# Side-chain swaps in a nanobody modelled against a DUF2384 protein

The target was a DUF2384 domain-containing protein from an Actinomycetes bacterium.

Target sequence: MVRKGQVVSARTAAAVSKAALRASEYLGLKQKEFAQIVGVSPTKVSHLWAADYQLNSSIKSERENSILFIRLFKSLDAVLSDKEAARVWLRGENTALGDSPFNLIQSIEGLVHVVNYLESQQRQMDQ

Starting nanobody, numbered sequentially: QVQLVESGGGLVQPGRSLRLSCAASGYTFSIILMAWYRQAPGKQRELVASIILFGITEYADSVKGRFTISRDNGKNTVYLQMNSLKPEDTAVYYCNVNFGAYWGQGTQVTVSS

Modelled complex:
Amino acid sequence: MVRKGQVVSARTAAAVSKAALRASEYLGLKQKEFAQIVGVSPTKVSHLWAADYQLNSSIKSERENSILFIRLFKSLDAVLSDKEAARVWLRGENTALGDSPFNLIQSIEGLVHVVNYLESQQRQMDQ
Amino acid sequence: QVQLVESGGGLVQPGRSLRLSCAASGYTFSIILMAWYRQAPGKQRELVASIILFGITEYADSVKGRFTISRDNGKNTVYLQMNSLKPEDTAVYYCNVNFGAYWGQGTQVTVSS
């Protein structure tokens, strides 16, 4: 039985927390908006900013949503390469997606949809 | 499909240096975390170092100050500079991306006089 690659170490969990917070600030998200997207209570998110809490690798929803959020940021930055353009894109209506990306990412289904869209756009650019 | 190609391993004397490289290709998703793990005979695979967005790095206590992880985002290539090598660093070193989803074949590092 091979168990490789399934467990995120505590050190990796710390790295995920730092990256997610920096990406949130880059995208201009309020703490409450970030909390909604990754599924963390407002109390926990304030502790993340104070470095009193780390996104727990053992809480599946926090881990999965945080990783998806970081993928969203990475792909969006690769596609637009501009902080203000990214912020505008996130909140603007998007005909291809049928809603603003900001509204879509409030649910896990929408977050996955937006991430897949951006990663597809990035793949086309990398060819 | 996804390929991780490791290189740079070898046999070296204690106190010397090696630089490992791992290039990722064939992926359809964003690579957000790149990491090095190692496994010595009879032991569990352990994290050595990881690097994620914004240059955020983490290290195992046993390698802090001696090893440095870095990445070339343009090539999705991760490096591990290993200085002041000790016999205890002898292991197969594995490249890993996106939290264990994809692994390389491993490269042997042997530190012995």
């Amino acid at each position: 039985m091979v168990r490789k690659g399934q467990v995120v170490s505590a050190r990796t969990a710390a790295a995920v927390s730092k990256a997610a917070l920096r990406a949130s600030e880059y995208l201009g998200l309020k703490q409450k908006e970030f909390a909604q997207i990754v599924g963390v209570s407002p109390t926990k998110v304030s502790h993340l900013w104070a470095a009193d809490y780390q996104l727990n690798s053992s809480i599946k929803s926090e881990r999965e949503n945080s990783i998806l959020f970081i993928r969203l940021f990475k792909s969006l930055d690769a596609v637009l390469s501009d902080k203000e353009a990214a912020r505008v894109w996130l909140r603007g209506e998007n005909t291809a997606l049928g809603d603003s990306p900001f509204n879509l990412i409030q649910s896990i289904e929408g977050l996955v949809h937006v991430v897949n869209y951006l990663e597809s756009q990035q793949r086309q650019m990398d060819q | 499909q996804v390929q991780l190609v490791e290189s740079g391993g070898g046999l070296v004397q204690p106190g010397r240096s090696l630089r490992l490289s791992c290039a990722a290709s064939g992926y359809t998703f964003s690579i957000i975390l790149m990491a090095w793990y190692r496994q010595a005979p009879g032991k569990q695979r352990e994290l050595v170092a990881s690097i994620i967005l914004f240059g955020i790095t983490e290290y195992a206590d046993s390698v802090k100050g001696r090893f440095t992880i870095s990445r070339d985002n343009g090539k999705n290539t991760v490096y591990l500079q290993m200085n002041s090598l000790k016999p205890e660093d002898t292991a197969v070193y594995y490249c890993n991306v996106n939290f264990g989803a994809y692994w390389g074949q491993g490269t042997q590092v042997t530190v012995s006089s």

All structures and binding effects described here were computed, and however plausible, none was measured.

## Round 1

Binder Ile56, in CDR2, lay against target Ala15, Lys18, Ala19 and Arg22, and the swap was Ile56 to Leu. The variant was predicted to bind worse and was dropped. It could not be placed reliably on the target. Both residues are equally large and hydrophobic, so this helical surface may prefer isoleucine's branch near the backbone.

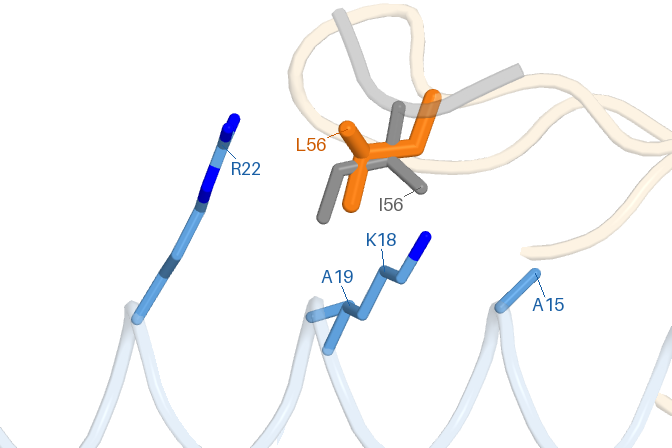
Ile56 to Leu beside target Ala15, Lys18, Ala19 and Arg22, with the old side chain gray, the new one orange and target residues blue. Dashes in these pictures mark polar contacts in a single prediction; the discussion ignores those that don't recur across predictions.

## Round 2

The swap was Phe54 to Tyr in CDR2. The phenylalanine nestled among target Ala19, Arg22, Ala23 and Phe73, with a backbone hydrogen bond to Arg22. Predicted binding was worse, and the starting design remained the running best. No dependable pose emerged, perhaps because the largely nonpolar site offered the added hydroxyl neither room nor a partner.

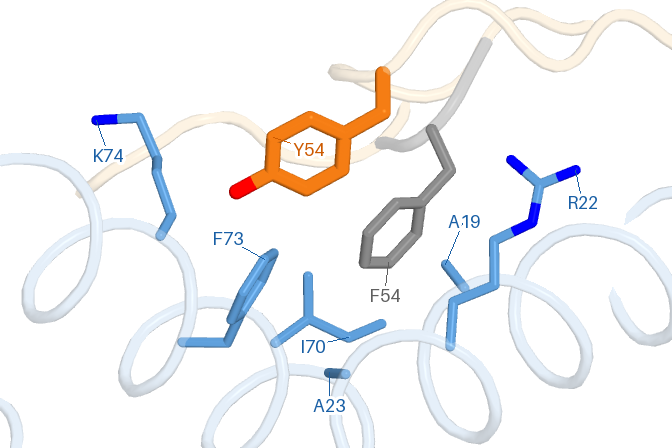
Phe54 to Tyr near target Ala19, Arg22, Ala23 and Phe73.

## Round 3

This round combined Ser30 to Thr in CDR1, Phe54 to Leu, and Gly100 to Asn in CDR3. Ser30 touched target Lys74 and hydrogen-bonded to Ser75 and Glu119, Phe54 occupied the site beside target Phe73, and Gly100 grazed target Gly5. The combination was predicted to bind worse and was discarded. Its placement was uncertain. Losing the aromatic ring may have mattered, but the swaps could not be separated.

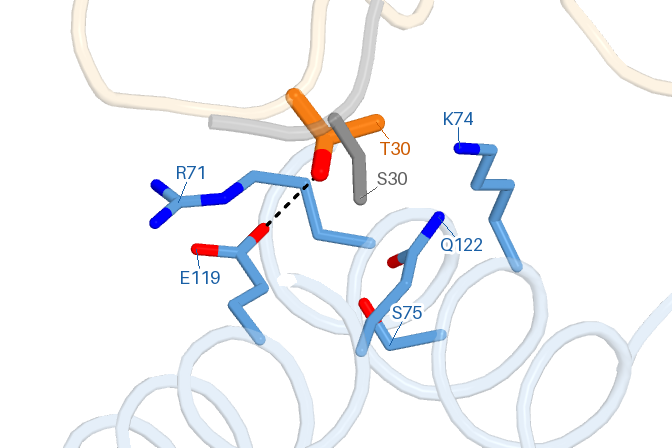
Ser30 to Thr near target Lys74, Ser75 and Glu119.

## Round 4

Leu33 to Phe changed a CDR1 residue that only brushed target Thr12. This variant was predicted to bind better and became the running best. The ring rested against Thr12, although the salt bridge from binder Glu58 to target Lys18 disappeared. The larger side chain may have filled a gap in this version of the interface.

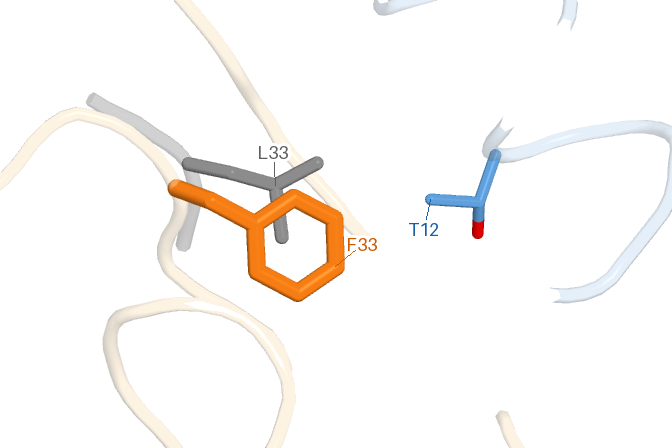
Leu33 to Phe beside target Thr12.

## Round 5

The swaps were Ile31 to Pro in CDR1, Tyr59 to Gln in CDR2, and Gly100 to Gln. The old residues made only glancing contacts with the target: Ile31 with Lys74, Tyr59 with Arg11, and Gly100 with Arg3 and Gln6. Predicted binding was far worse, so none was kept. The complex had no trustworthy arrangement. Introducing proline and removing glycine both restrict the backbone, so altered loop shapes were one possible cause.

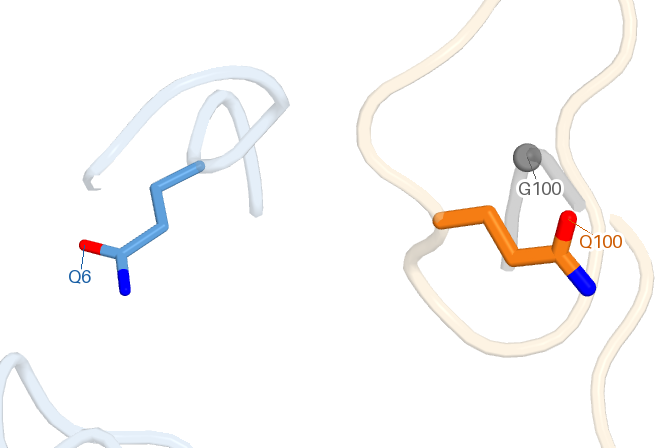
Gly100 to Gln beside target Gln6.

## Round 6

Ala101 to Glu put a negative charge in CDR3, where alanine had skimmed target Arg3. The variant was predicted to bind about as well as the running best and was not adopted. The glutamate found no lasting partner, which probably explained its lack of effect. Elsewhere, binder Glu58 regained its salt bridge with target Lys18, and binder Tyr59 formed a backbone hydrogen bond to target Arg11.

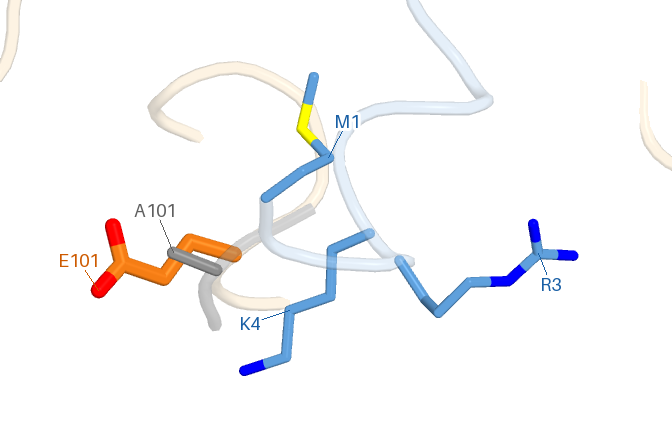
Ala101 to Glu near target Met1, Arg3 and Lys4.

## Round 7

Phe54 to Trp enlarged the ring held among target Ala19, Arg22, Ala23 and Phe73. The variant was predicted to bind far worse and was set aside. No convincing complex was obtained. Together with the tyrosine result, this suggested a site with little space beyond a phenyl ring.

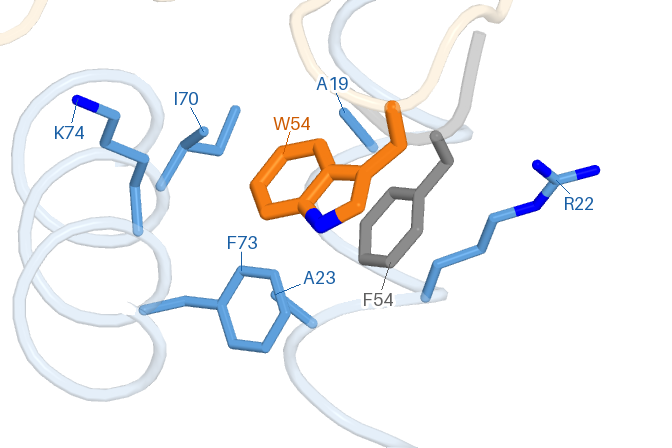
Phe54 to Trp near target Ala19, Arg22, Ala23 and Phe73.

## Round 8

Ile31 to Tyr, Phe54 to Thr and Ile56 to Leu were made together. Ile31 lightly touched target Lys74, while Phe54 and Ile56 covered the target helix from Ala15 to Ala23. Far worse binding was predicted, and the running best stood. The pose was again unreliable. Leu56 had already been unfavorable alone, and threonine probably left the phenylalanine site underfilled, though each swap's share was unknown.

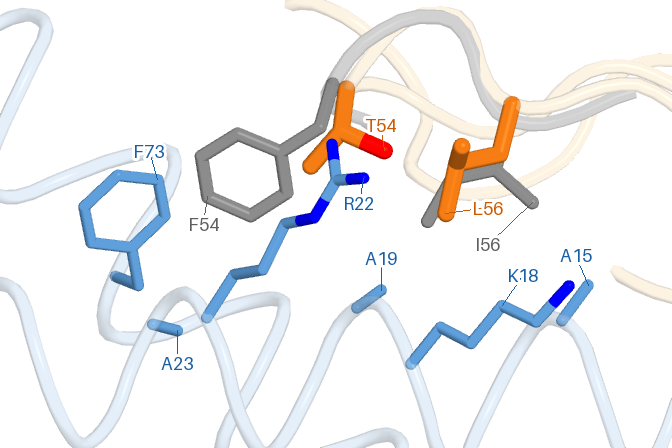
Phe54 to Thr and Ile56 to Leu, laid onto the earlier design's pose, near target Ala15, Lys18, Ala19, Arg22, Ala23 and Phe73.

## Round 9

Gly100 to Asn was made alone, at a position in faint contact with target Arg3 and Gln6. The variant was predicted to bind worse and was not retained. Asparagine kept just a light touch on Gln6. The contacts explained little, but CDR3 may benefit from glycine's flexibility here.

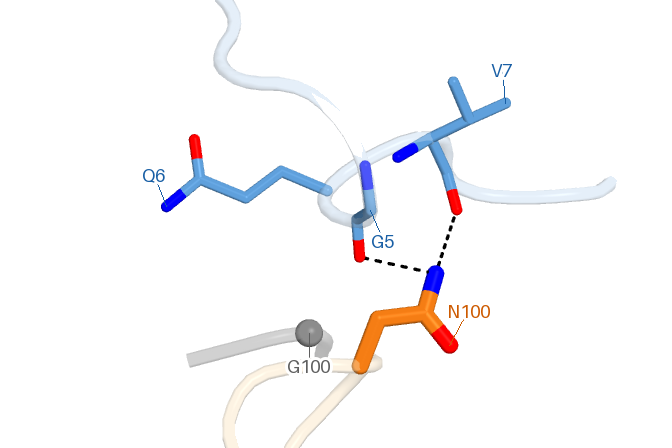
Gly100 to Asn near target Gly5, Gln6 and Val7.

## Round 10

Binder Ile32, in CDR1, pressed against target Ile70, Arg71 and Lys74, and the swap was Ile32 to Ser. Predicted binding became far worse, leaving the running best unchanged. The variant lacked a well-defined pose. A small polar residue presumably could not cover Ile70 and the carbon stems of the basic side chains.

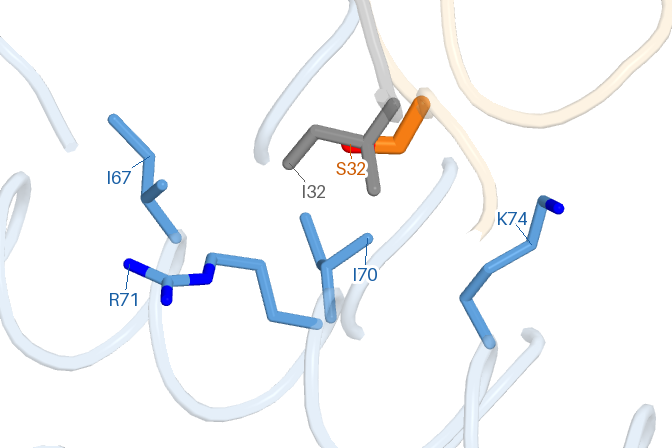
Ile32 to Ser, laid onto the earlier design's pose, near target Ile67, Ile70, Arg71 and Lys74.

## Round 11

Ile52 to Asn replaced a CDR2 side chain seated on target Ala15, Val16 and Ala19. This variant was predicted to bind far worse and was dropped. Its position on the target was unresolved. Those nonpolar side chains offer an amide no hydrogen bonds, so burying asparagine there was probably costly.

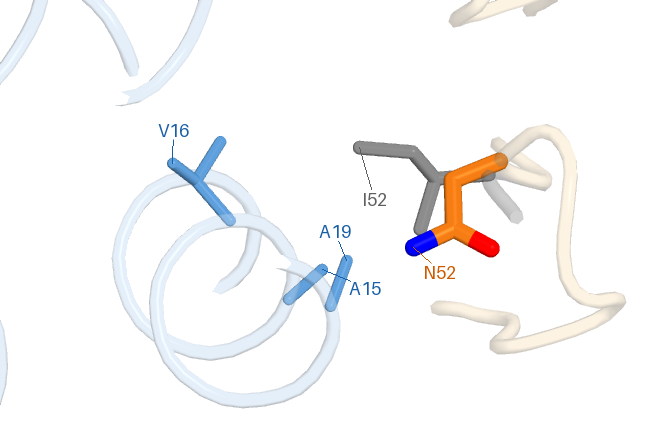
Ile52 to Asn, laid onto the earlier design's pose, near target Ala15, Val16 and Ala19.

## Round 12

Phe54 to Gln put a flexible amide in place of the ring contacting target Ala19, Arg22, Ala23 and Phe73. The prediction was for far worse binding, and Phe54 stayed. No credible pose was found. With larger and more polar replacements all faring poorly, the site appeared to need both phenylalanine's shape and its hydrophobicity.

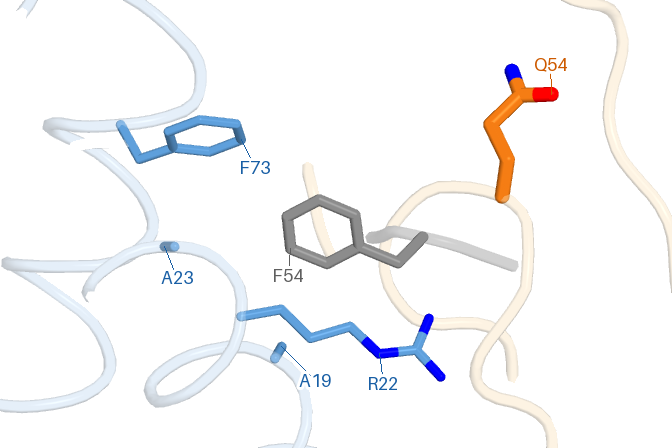
Phe54 to Gln, laid onto the earlier design's pose, near target Ala19, Arg22, Ala23 and Phe73.

## Round 13

This round joined Phe29 to Tyr and Ile31 to Leu, both in CDR1, with Ala101 to Glu. The old residues met the target only loosely: Phe29 at Arg71, Glu119 and Arg123, Ile31 at Lys74, and Ala101 at Arg3. The variant was predicted to bind far better, and all three swaps entered the running best.

Tyr29 lay along target Glu119, Gln122, Arg123 and Asp126, with a hydrogen bond to Asp126 and a backbone hydrogen bond to Lys74. Leu31 remained peripheral, and Glu101 had no steady partner. Binder Tyr27 gained a hydrogen bond to target Glu119, and binder Leu47 met target Arg11. Binder Thr28 traded target Arg123 for a backbone hydrogen bond to Lys74, while binder Ser30 stopped leaning on Lys74. Tyrosine's ring and hydroxyl suited this polar helix and offered the likeliest explanation, but that swap was never tested alone.

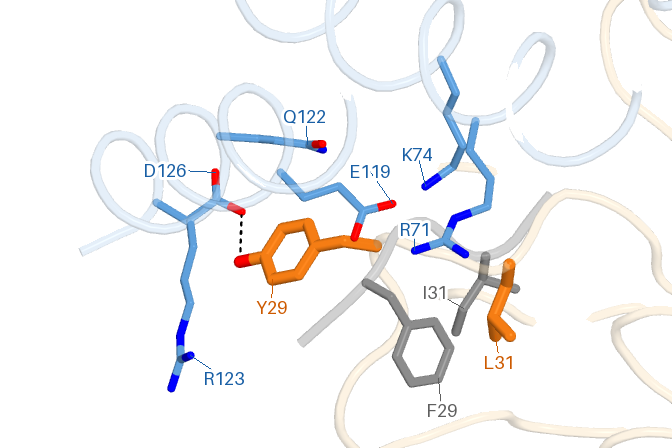
Phe29 to Tyr and Ile31 to Leu near target Lys74, Glu119, Gln122, Arg123 and Asp126.

## Round 14

Phe33 to Leu restored the original residue where the ring had rested on target Thr12. Better binding was predicted, and this became the running best.

Leu33 now reached both Thr12 and Val16 of the target. Binder Tyr27 settled against target Glu119, binder Leu47 reached Thr12, and binder Phe54 made its backbone hydrogen bond to target Arg22. Binder Thr28 and Tyr29 lost their backbone bonds to target Lys74, and Tyr29 no longer lay against Asp126. Given round 4, the preferred size at position 33 apparently depended on its surroundings, which the intervening CDR1 swaps may have reshaped.

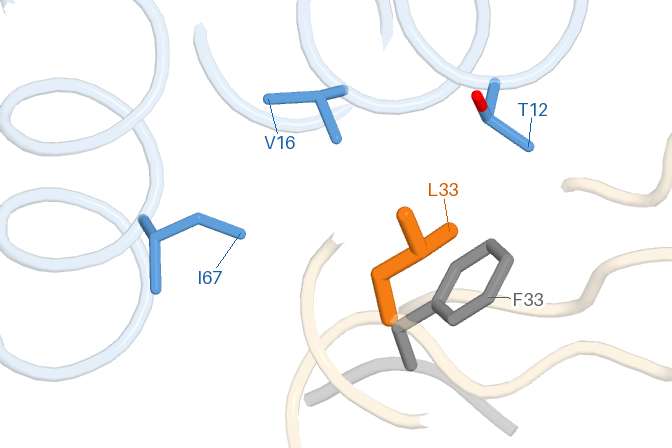
Phe33 to Leu near target Thr12, Val16 and Ile67.

## Round 15

The swaps were Leu31 to Asp, Glu58 to Ile in CDR2, and Tyr102 to Phe in CDR3. Leu31 had a backbone hydrogen bond to target Lys74, Glu58 touched target Arg11 and formed a salt bridge with Lys18, and Tyr102 had no persistent contact. The set was predicted to bind far worse and was rejected.

Asp31 only grazed Lys74, Ile58 lay against target Arg11 and Ala15, and Phe102 brushed target Val2. Binder Ser50 gained a hydrogen bond to target Thr12, but binder Tyr27 lost target Glu119 and binder Leu47 lost Arg11. Removing an acid from a basic patch may have contributed, although the round 4 variant had been favored without that salt bridge.

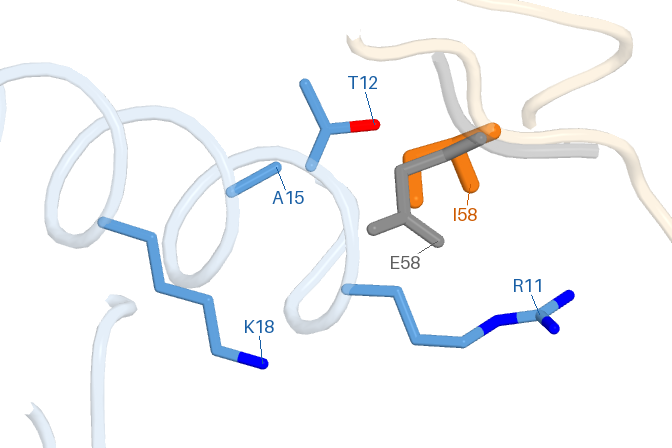
Glu58 to Ile near target Arg11, Thr12, Ala15 and Lys18.

## Round 16

Ile32 to Val shortened a side chain that by then contacted target Ile67, Ile70 and Arg71. Predicted binding was essentially unchanged, and isoleucine was kept. Valine held the same contacts, and binder Tyr29 recovered its backbone hydrogen bond to target Lys74. Unlike serine, valine stayed branched and nonpolar, which seemed sufficient.

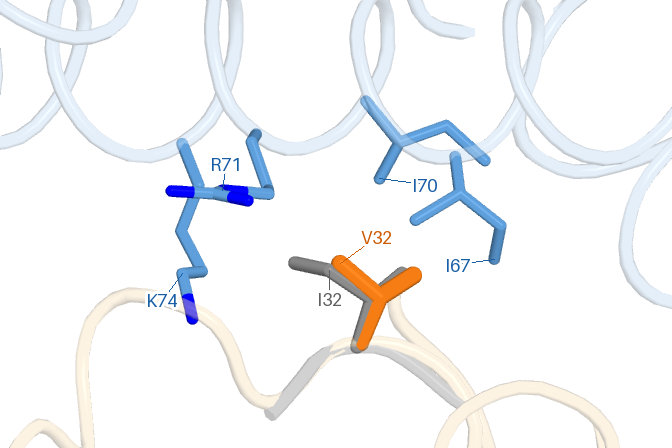
Ile32 to Val near target Ile67, Ile70, Arg71 and Lys74.

## The best design and what the predictions favored

The best design overall came from round 14. It differed from the start by Phe29 to Tyr, Ile31 to Leu and Ala101 to Glu, and was predicted to bind far better, with a confidently modelled interface.

Final nanobody: QVQLVESGGGLVQPGRSLRLSCAASGYTYSLILMAWYRQAPGKQRELVASIILFGITEYADSVKGRFTISRDNGKNTVYLQMNSLKPEDTAVYYCNVNFGEYWGQGTQVTVSS

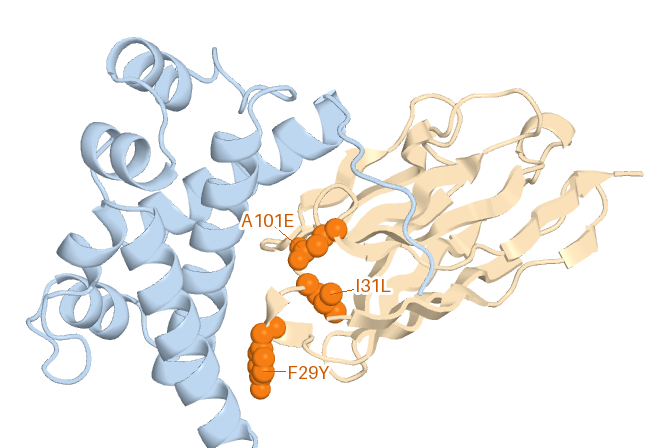
The final complex, with the target pale blue, the binder pale orange and side chains that differ from the start as orange spheres.

The predictions favored a closely fitted hydrophobic core. In the binder, this meant Ile52 over target Ala15, Val16 and Ala19, Phe54 between target Ala19, Arg22, Ala23 and Phe73, and Ile56 alongside. Position 32 accepted isoleucine or valine against target Ile70, and the choice of leucine or phenylalanine at position 33 depended on context. Binder Leu53 and Phe99 also contributed nonpolar contacts but were never varied.

Around that core, the favored design had polar partners for charged target residues: binder Tyr27 and Tyr29 for Glu119, Arg123 and Asp126, binder Glu58 for Lys18, and binder Asp61 for Arg11. Their individual contributions were not isolated. The predictions argued against polar residues at binder positions 32 and 52, any tested replacement of Phe54, leucine at 56, and an amide side chain in place of Gly100.